The starting design is a nanobody that rests on its target, the High frequency lysogenization protein HflD homolog, mainly through CDR2.

Target sequence: MSDKFQDRTMAFAGICQAAYLVQKVARDGSCDEAALRESLSSILVTNPSQPLEVFNNTHLAIRDGYRALVEQLGADGSQKNAELTRYVVSLIALERKLAKRKDILNMLGERISQIGRQQQHFDLLDEQILANMASIYSDLISPIGPRIQVAGTPLFLQQPLVQHKVRALLLAGIRACVLWRQLGGSRTQIIFARKKMVELAKRY

Starting nanobody: EVQLVESGGGLVQAGESLRLSCAASGSSISGKVAGWYRQPPGKQREGVAAINGDGLTVYAESVKGRFAISKANAKNTVYLQMNSLRPEDTAVYYCKVSRGNTEYWGQGTQVTVSS

In silico complex, binder last:
Amino acid sequence: MSDKFQDRTMAFAGICQAAYLVQKVARDGSCDEAALRESLSSILVTNPSQPLEVFNNTHLAIRDGYRALVEQLGADGSQKNAELTRYVVSLIALERKLAKRKDILNMLGERISQIGRQQQHFDLLDEQILANMASIYSDLISPIGPRIQVAGTPLFLQQPLVQHKVRALLLAGIRACVLWRQLGGSRTQIIFARKKMVELAKRY
Amino acid sequence: EVQLVESGGGLVQAGESLRLSCAASGSSISGKVAGWYRQPPGKQREGVAAINGDGLTVYAESVKGRFAISKANAKNTVYLQMNSLRPEDTAVYYCKVSRGNTEYWGQGTQVTVSS
Repeated sequence: MSDKFQDRTMAFAGICQAAYLVQKVARDGSCDEAALRESLSSILVTNPSQPLEVFNNTHLAIRDGYRALVEQLGADGSQKNAELTRYVVSLIALERKLAKRKDILNMLGERISQIGRQQQHFDLLDEQILANMASIYSDLISPIGPRIQVAGTPLFLQQPLVQHKVRALLLAGIRACVLWRQLGGSRTQIIFARKKMVELAKRY
Repeated sequence: EVQLVESGGGLVQAGESLRLSCAASGSSISGKVAGWYRQPPGKQREGVAAINGDGLTVYAESVKGRFAISKANAKNTVYLQMNSLRPEDTAVYYCKVSRGNTEYWGQGTQVTVSS
């Protein structure tokens, strides 16, 4: 049983799901609510007993992520969706900078704990919760490196709720990148294991 | 290839209404994002309203409550109902339809609102 490789591929699919949902929300003003909920709830899982717990102990939570992984890493997938690839690459690069900032990681953990307490009284997708997740990204993550440029429909992107969903999803993408790195994920692993990752992702 | 043709523009007095139509041909607008943009005299083109494939609508603050975007998939047509028109609504109005990074634009229709 190749548990480590399966977990790395799952974590990478989590990055792809966040990027895919950013693309959907930015272009269409909305995305699948179940997928949104699964990606955003992963932010709150800070001490998982197993890696899959980050995604509610089911690969179904990131099914769109697995589909996006196959599209991106398949034979000609990166040419078809260069924007998705740009988001994934940017998230990975930004998380590498975050990994060197223990001061920011400590503040991030405290801010996430505060959201966890709020969720006891508010639904995860409540506008106040989304705004708080977005502020964590804006305050702590975005300043570390180059801003991730999100393209879409300007009128939708001008809406505060859309802006909050995009930033919260970018934070979820960062959370998936943290998991991926902790499991030994790297650019070299993607280059040499691309076909195996695609084969595994197609099973879901 | 989608071709878009706007109609319904004209000269009206402040407080009156107009309904713009954008007839699409070559491909269905179902599932695509459609929108109306306008270019006032001497100014940059600005977004007015958009509607996505599920019917979610958004509006610029300056027209919210006065304008309504809709689409009739069976007629492959996008509409903009413009009520309580003001002189500052004077502009060339353009229809846009998009999917992903691909955009299609109409030729524009003039709307002039006199005080």

The binder's Ala50, Asn52, Leu56 and Val58 gather around the target's helical Leu155 and Phe156, and Asn52 also hydrogen-bonds to the backbone of target Asp28. Numbering is sequential along each chain rather than by an antibody scheme.

All the structures and binding outcomes here are computed, and none is measured. Each mutant is built on and compared with the parent, the best design so far.

## Asp54 to Lys, Asn101 to Leu

The binder's Asp54 grazes target Ser30, and Asn101 grazes target Arg27 and Glu83. What is your call on lysine at 54 with leucine at 101: keep, cut or indifferent?

Keep; predicted binding improves, and this becomes the parent. Lys54 hydrogen-bonds to the backbone of target Cys31, and Leu101 lies against target Arg27 and Asn81. Together these seem to outweigh some lost packing on target Asp28 and Gly29.

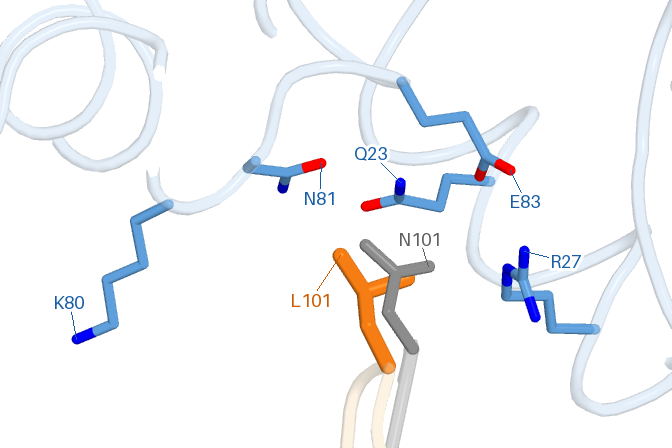
Asn101 to Leu near target Arg27 and Asn81, with the old binder overlaid on the new pose, the old side chain gray, the new orange and target residues blue. Dashes in these pictures mark polar contacts in a single prediction; a bond that most other predictions lack is treated as absent in the text.

## Ile51 to Leu, Leu101 to Thr

Ile51 only brushes target Phe156, while Leu101 meets Arg27 and Asn81. Would leucine at 51 and threonine at 101 give us a better binder?

Yes, a better one is predicted, and both swaps carry forward. Leu51 makes no lasting contact, but Thr101 meets target Arg27 and Glu83, charged neighbours that may prefer a polar partner. Ala50 settles on target Leu155, Leu56 regains Gly29, and the binder's Gly100 backbone bonds to Arg27.

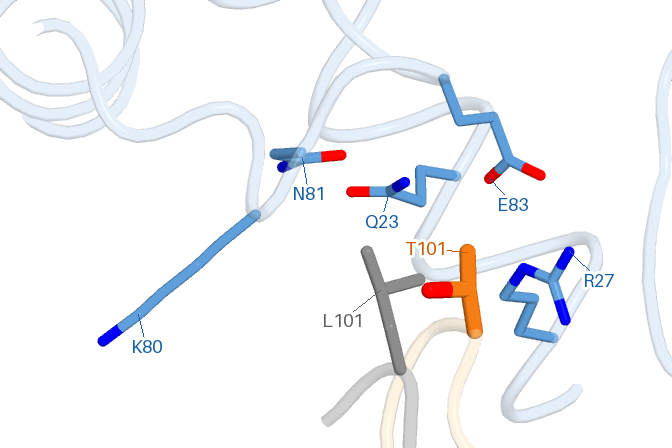
Leu101 to Thr beside target Arg27, Asn81 and Glu83.

## Val33 to Gly

Val33, in CDR1, leans on target Asp28. Is predicted binding worse or better with glycine there?

Far worse, so the parent stays. No reliable bound arrangement emerges. Removing the side chain probably leaves a gap or makes the loop too flexible.

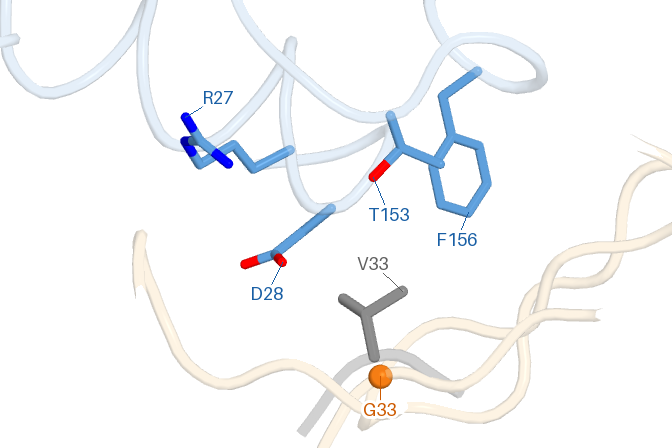
Val33 to Gly near target Asp28 and Phe156.

## Tyr59 to Met, Thr101 to Tyr

Tyr59 skims target Leu155, and Thr101 sits against Arg27 and Glu83. With methionine at 59 and tyrosine at 101, is binding tightened or loosened?

Loosened, by the look of the prediction, and we keep neither. Met59 still skims Leu155, while Tyr101 contacts target Arg27, Lys80 and Asn81 and bonds to the Lys80 backbone. These contacts do not explain the decline.

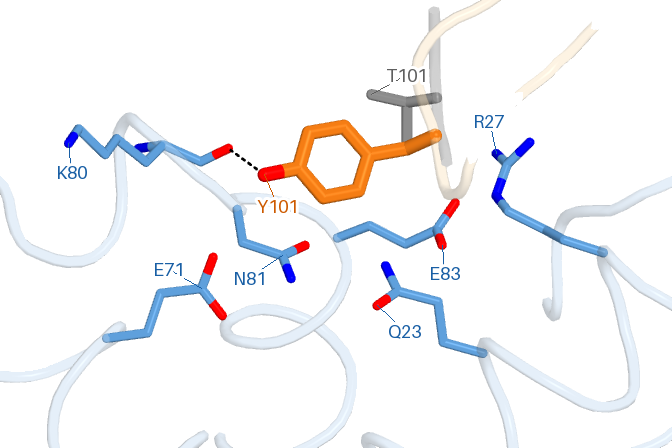
Thr101 to Tyr among target Arg27, Lys80 and Asn81.

## Val58 to Gly

Val58, in CDR2, presses on target Leu155, Phe156 and Gln159. Could trimming it to glycine boost affinity?

Yes, modelled binding rises, and we have a new parent. Gly58 hardly reaches those residues, but the backbones of its neighbours Thr57 and Tyr59 now hydrogen-bond to target Gln159 and Gln158, respectively. Val33 also gains Phe156, although Gly100 loses its bond to Arg27 and Thr101 leaves Glu83. Losing the side chain probably lets the main chain draw closer.

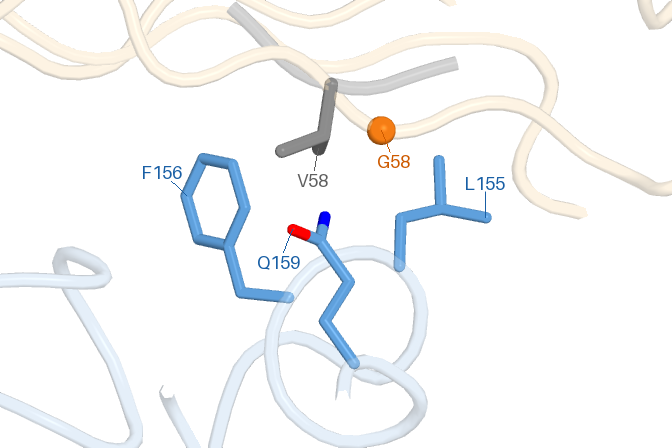
Val58 to Gly facing target Leu155, Phe156 and Gln159.

## Val33 to Phe

Val33 now touches both Asp28 and Phe156 of the target. Do we keep phenylalanine here, cut it, or shrug?

Cut it; computed binding worsens sharply. Phe33 contacts target Thr153 and Phe156 but leaves Asp28. In CDR3, Gly100 loses a backbone bond to Asp28 and Thr101 comes off Arg27, suggesting that the ring wedges that loop away.

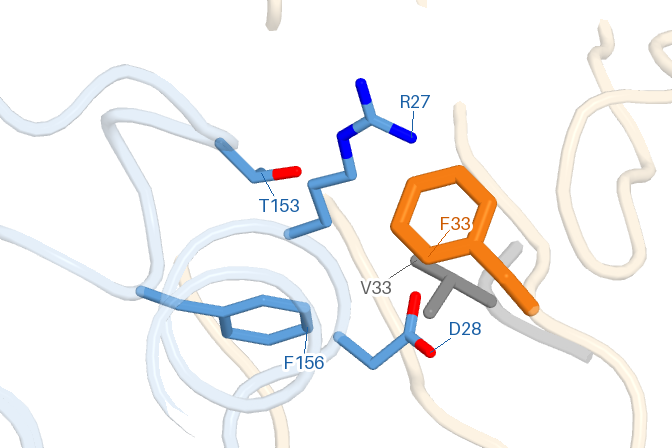
Val33 to Phe near target Asp28, Thr153 and Phe156.

## Gly58 to Lys, Glu103 to Phe

Gly58 lightly touches target Leu155, Phe156 and Gln159, and Glu103 in CDR3 just reaches Arg27. Would ordering lysine at 58 with phenylalanine at 103 get us a better binder?

No, a far worse one is predicted, with no dependable pose. Lysine may crowd the close backbone approach, though either swap could be responsible.

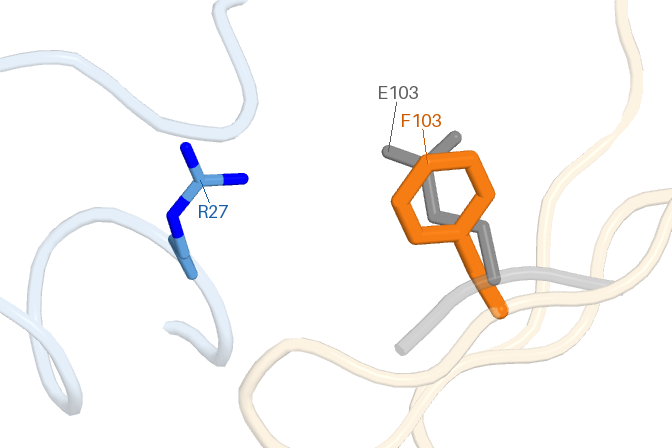
Glu103 to Phe near target Arg27, with the mutant overlaid on the parent's pose.

## Gly58 to Asp, Thr101 to Tyr

Gly58 faces that same patch, and Thr101 rests on target Arg27. Is binding worse or better with aspartate at 58 and tyrosine at 101?

Much worse in the prediction, which cannot place the binder with confidence. Tyr101 appeared in a milder setback earlier, so suspicion falls on putting a charge beside the greasy Leu155 and Phe156.

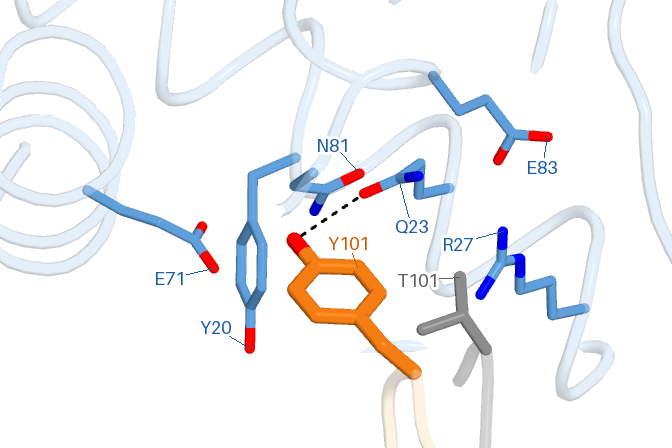
Thr101 to Tyr near target Arg27, Asn81 and Glu83.

## Asn52 to Val, Gly100 to His

Asn52 hydrogen-bonds to target Ser30 and the Asp28 backbone while touching Phe156, and Gly100 bonds through its backbone to Asp28. Do valine at 52 and histidine at 100 tighten or loosen binding?

They loosen modelled binding greatly, leaving no convincing complex. Valine's side chain cannot hydrogen-bond, and histidine may strain CDR3, but we cannot separate the two effects.

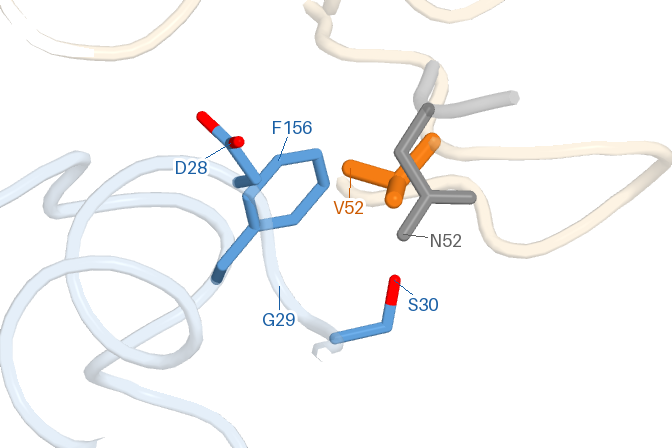
Asn52 to Val near target Asp28, Ser30 and Phe156, overlaid on the parent's pose.

## Ala50 to Arg, Leu51 to Ile

Ala50 nestles against target Leu155 and Phe156, and Leu51 brushes Phe156. Could arginine at 50 and isoleucine at 51 raise affinity?

No, expected binding falls steeply, and the pose is uncertain. Earlier designs tolerated isoleucine, so the likelier cause is a long, charged arginine in a tight hydrophobic spot.

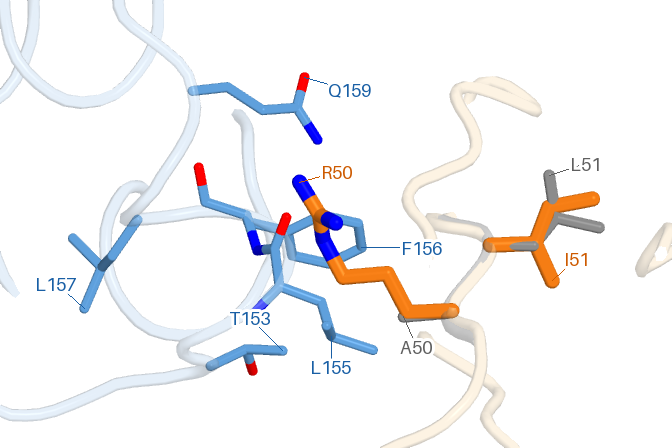
Ala50 to Arg and Leu51 to Ile near target Leu155 and Phe156, overlaid on the parent's pose.

## Asn52 to Asp, Arg99 to His

Asn52 links target Asp28, Ser30 and Phe156, whereas Arg99 in CDR3 only grazes target Lys24 and Asp28. What is your call on aspartate at 52 with histidine at 99?

Cut; predicted binding is far weaker. His99 grazes the same pair. Asp52 holds Ser30 and Phe156 but loses the Asp28 backbone bond, plausibly because a carboxylate lacks the amide's hydrogen-bond donor and is repelled by Asp28.

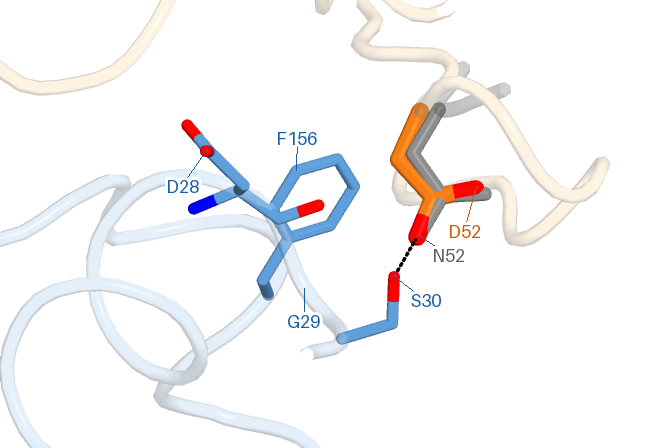
Asn52 to Asp beside target Asp28, Ser30 and Phe156.

## Gly100 to Gln, Thr101 to Gln

Gly100 and Thr101 hold target Asp28 and Arg27, respectively. Would glutamine at both make a better binder?

No, a worse one, as modelled. Gln100 bonds to target Tyr20 and touches Lys24, while Gln101 bonds to Arg27 and Asn81. The backbone bond to Asp28 is gone, and bonds from flexible side chains may be a poor replacement.

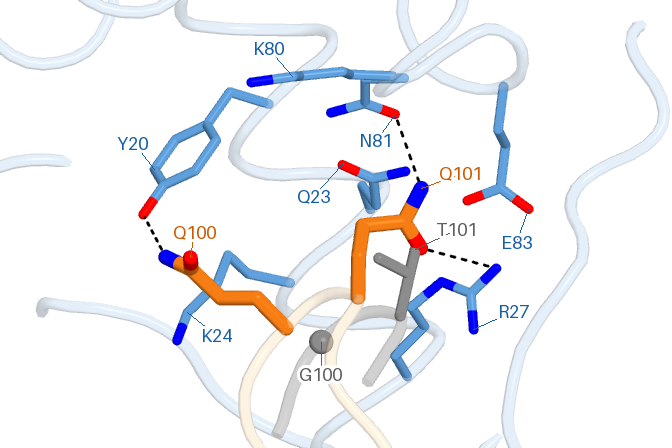
Gly100 to Gln and Thr101 to Gln with target Tyr20, Lys24, Arg27 and Asn81.

## Leu56 to Phe, Thr101 to Ser

Leu56 covers target Gly29 and Phe156, and Thr101 leans on Arg27. Is binding worse or better with phenylalanine at 56 and serine at 101?

Neither; predicted binding is about unchanged, and the parent stays. Phe56 adds target Gln159 and Val162, and Asn52 packs against Asp28, but Ser101 scarcely reaches Arg27 and Gly100 loses its Asp28 bond. Gains and losses may cancel.

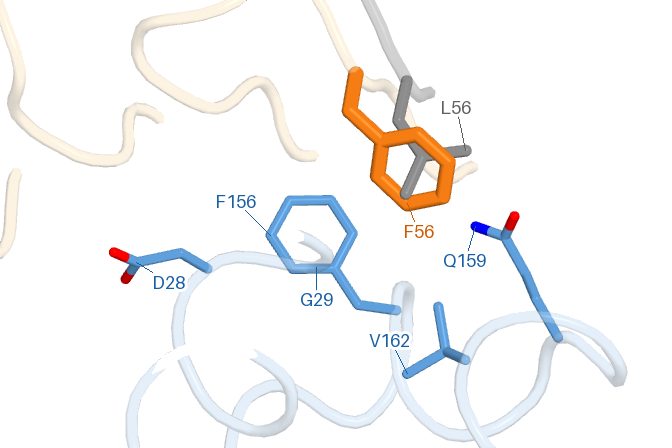
Leu56 to Phe among target Gly29, Phe156, Gln159 and Val162.

## Gly58 to Tyr

Gly58 makes only faint contact with target Leu155, Phe156 and Gln159. With tyrosine there, is binding tightened or loosened?

Greatly loosened, the prediction suggests, and no trustworthy pose remains. This lone swap supports the idea that bulk at 58 obstructs the neighbouring backbone bonds.

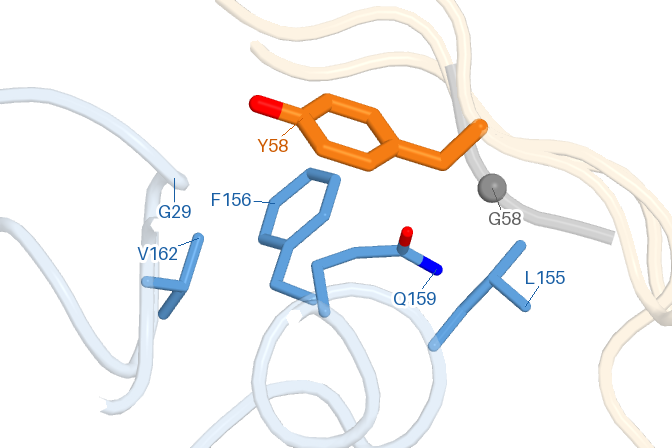
Gly58 to Tyr near target Leu155, Phe156 and Gln159.

## Leu56 to Val, Thr57 to Tyr

Leu56 spans target Gly29 and Phe156, and the Thr57 backbone bonds to Gln159. Could valine at 56 and tyrosine at 57 boost affinity?

No, they reduce computed binding. Tyr57 preserves the backbone bond, but Val56 touches only Phe156, so it may be too short to bridge to Gly29.

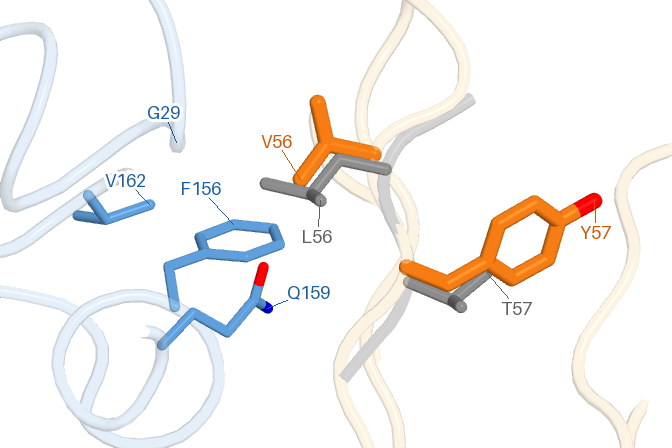
Leu56 to Val and Thr57 to Tyr with target Gly29, Phe156 and Gln159.

## Lys54 to Phe, Leu56 to Phe

Lys54 lies along target Ser30 and bonds to the Cys31 backbone, while Leu56 covers Gly29 and Phe156. Phenylalanine at both: keep, cut or indifferent?

Cut; predicted binding worsens. Phe56 again adds Gln159 and Val162, and Gly100 again loses its Asp28 bond. Phe54 merely skims Ser30, and since the earlier Phe56 mutant held level, the missing Cys31 bond is the likelier cost.

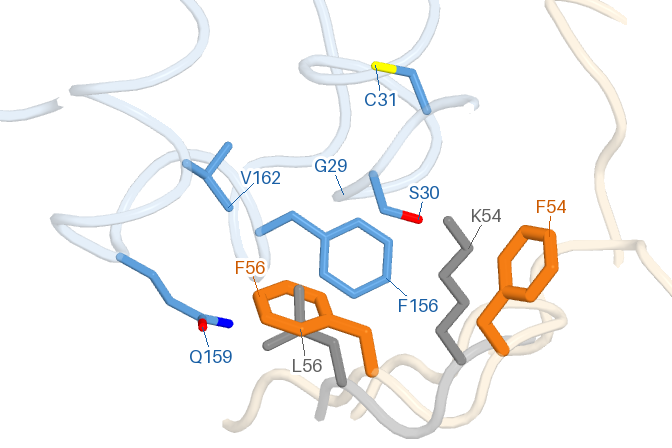
Lys54 to Phe and Leu56 to Phe with target Ser30, Cys31 and Phe156.

## Val33 to Arg, Ala50 to Met

Val33 contacts target Asp28 and Phe156, and Ala50 contacts Leu155 and Phe156. Would arginine at 33 and methionine at 50 give us a better binder?

No, a far worse one is predicted. Arg33 forms a salt bridge with Asp28 and bonds to the Arg27 backbone, and Met50 adds target Thr153. Yet Gly100 and Thr101 lose their holds on Asp28 and Arg27, so the extra bulk probably displaces CDR3.

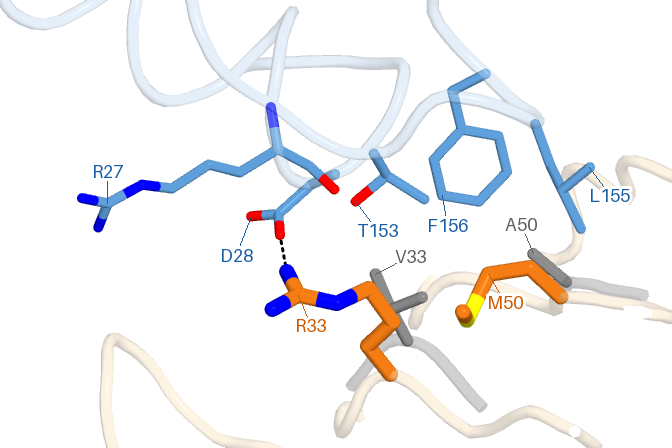
Val33 to Arg and Ala50 to Met with target Arg27, Asp28, Thr153 and Phe156.

## What does this target want?

The best design carries Ile51 to Leu, Asp54 to Lys, Val58 to Gly and Asn101 to Thr. It is predicted to bind far better than the start, with a confidently modelled interface.

Final nanobody: EVQLVESGGGLVQAGESLRLSCAASGSSISGKVAGWYRQPPGKQREGVAALNGKGLTGYAESVKGRFAISKANAKNTVYLQMNSLRPEDTAVYYCKVSRGTTEYWGQGTQVTVSS

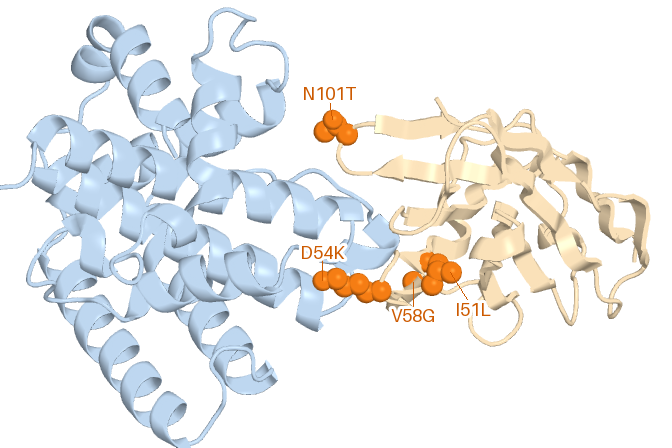
The final complex, with the target pale blue, the binder pale orange and side chains that differ from the start as orange spheres.

The predictions favor a close fit around target Leu155 and Phe156, using the binder's compact Val33 and Ala50 and a hydrophobic residue at 56 with at least leucine's reach. Glycine at 58 is the only gain traced to a single swap, apparently letting the flanking backbone bond to target Gln158 and Gln159.

Along the target's Arg27 to Cys31 stretch, they favor hydrogen-bond donors at binder positions 52 and 54, glycine at 100 and a small polar threonine at 101, though these preferences come from paired swaps.

They disfavor bulk or charge at 33, 50 and 58, and stripping 33 down to glycine. Extra side-chain contacts bring no predicted gain here when the binder's backbone bond to Asp28 is lost along the way.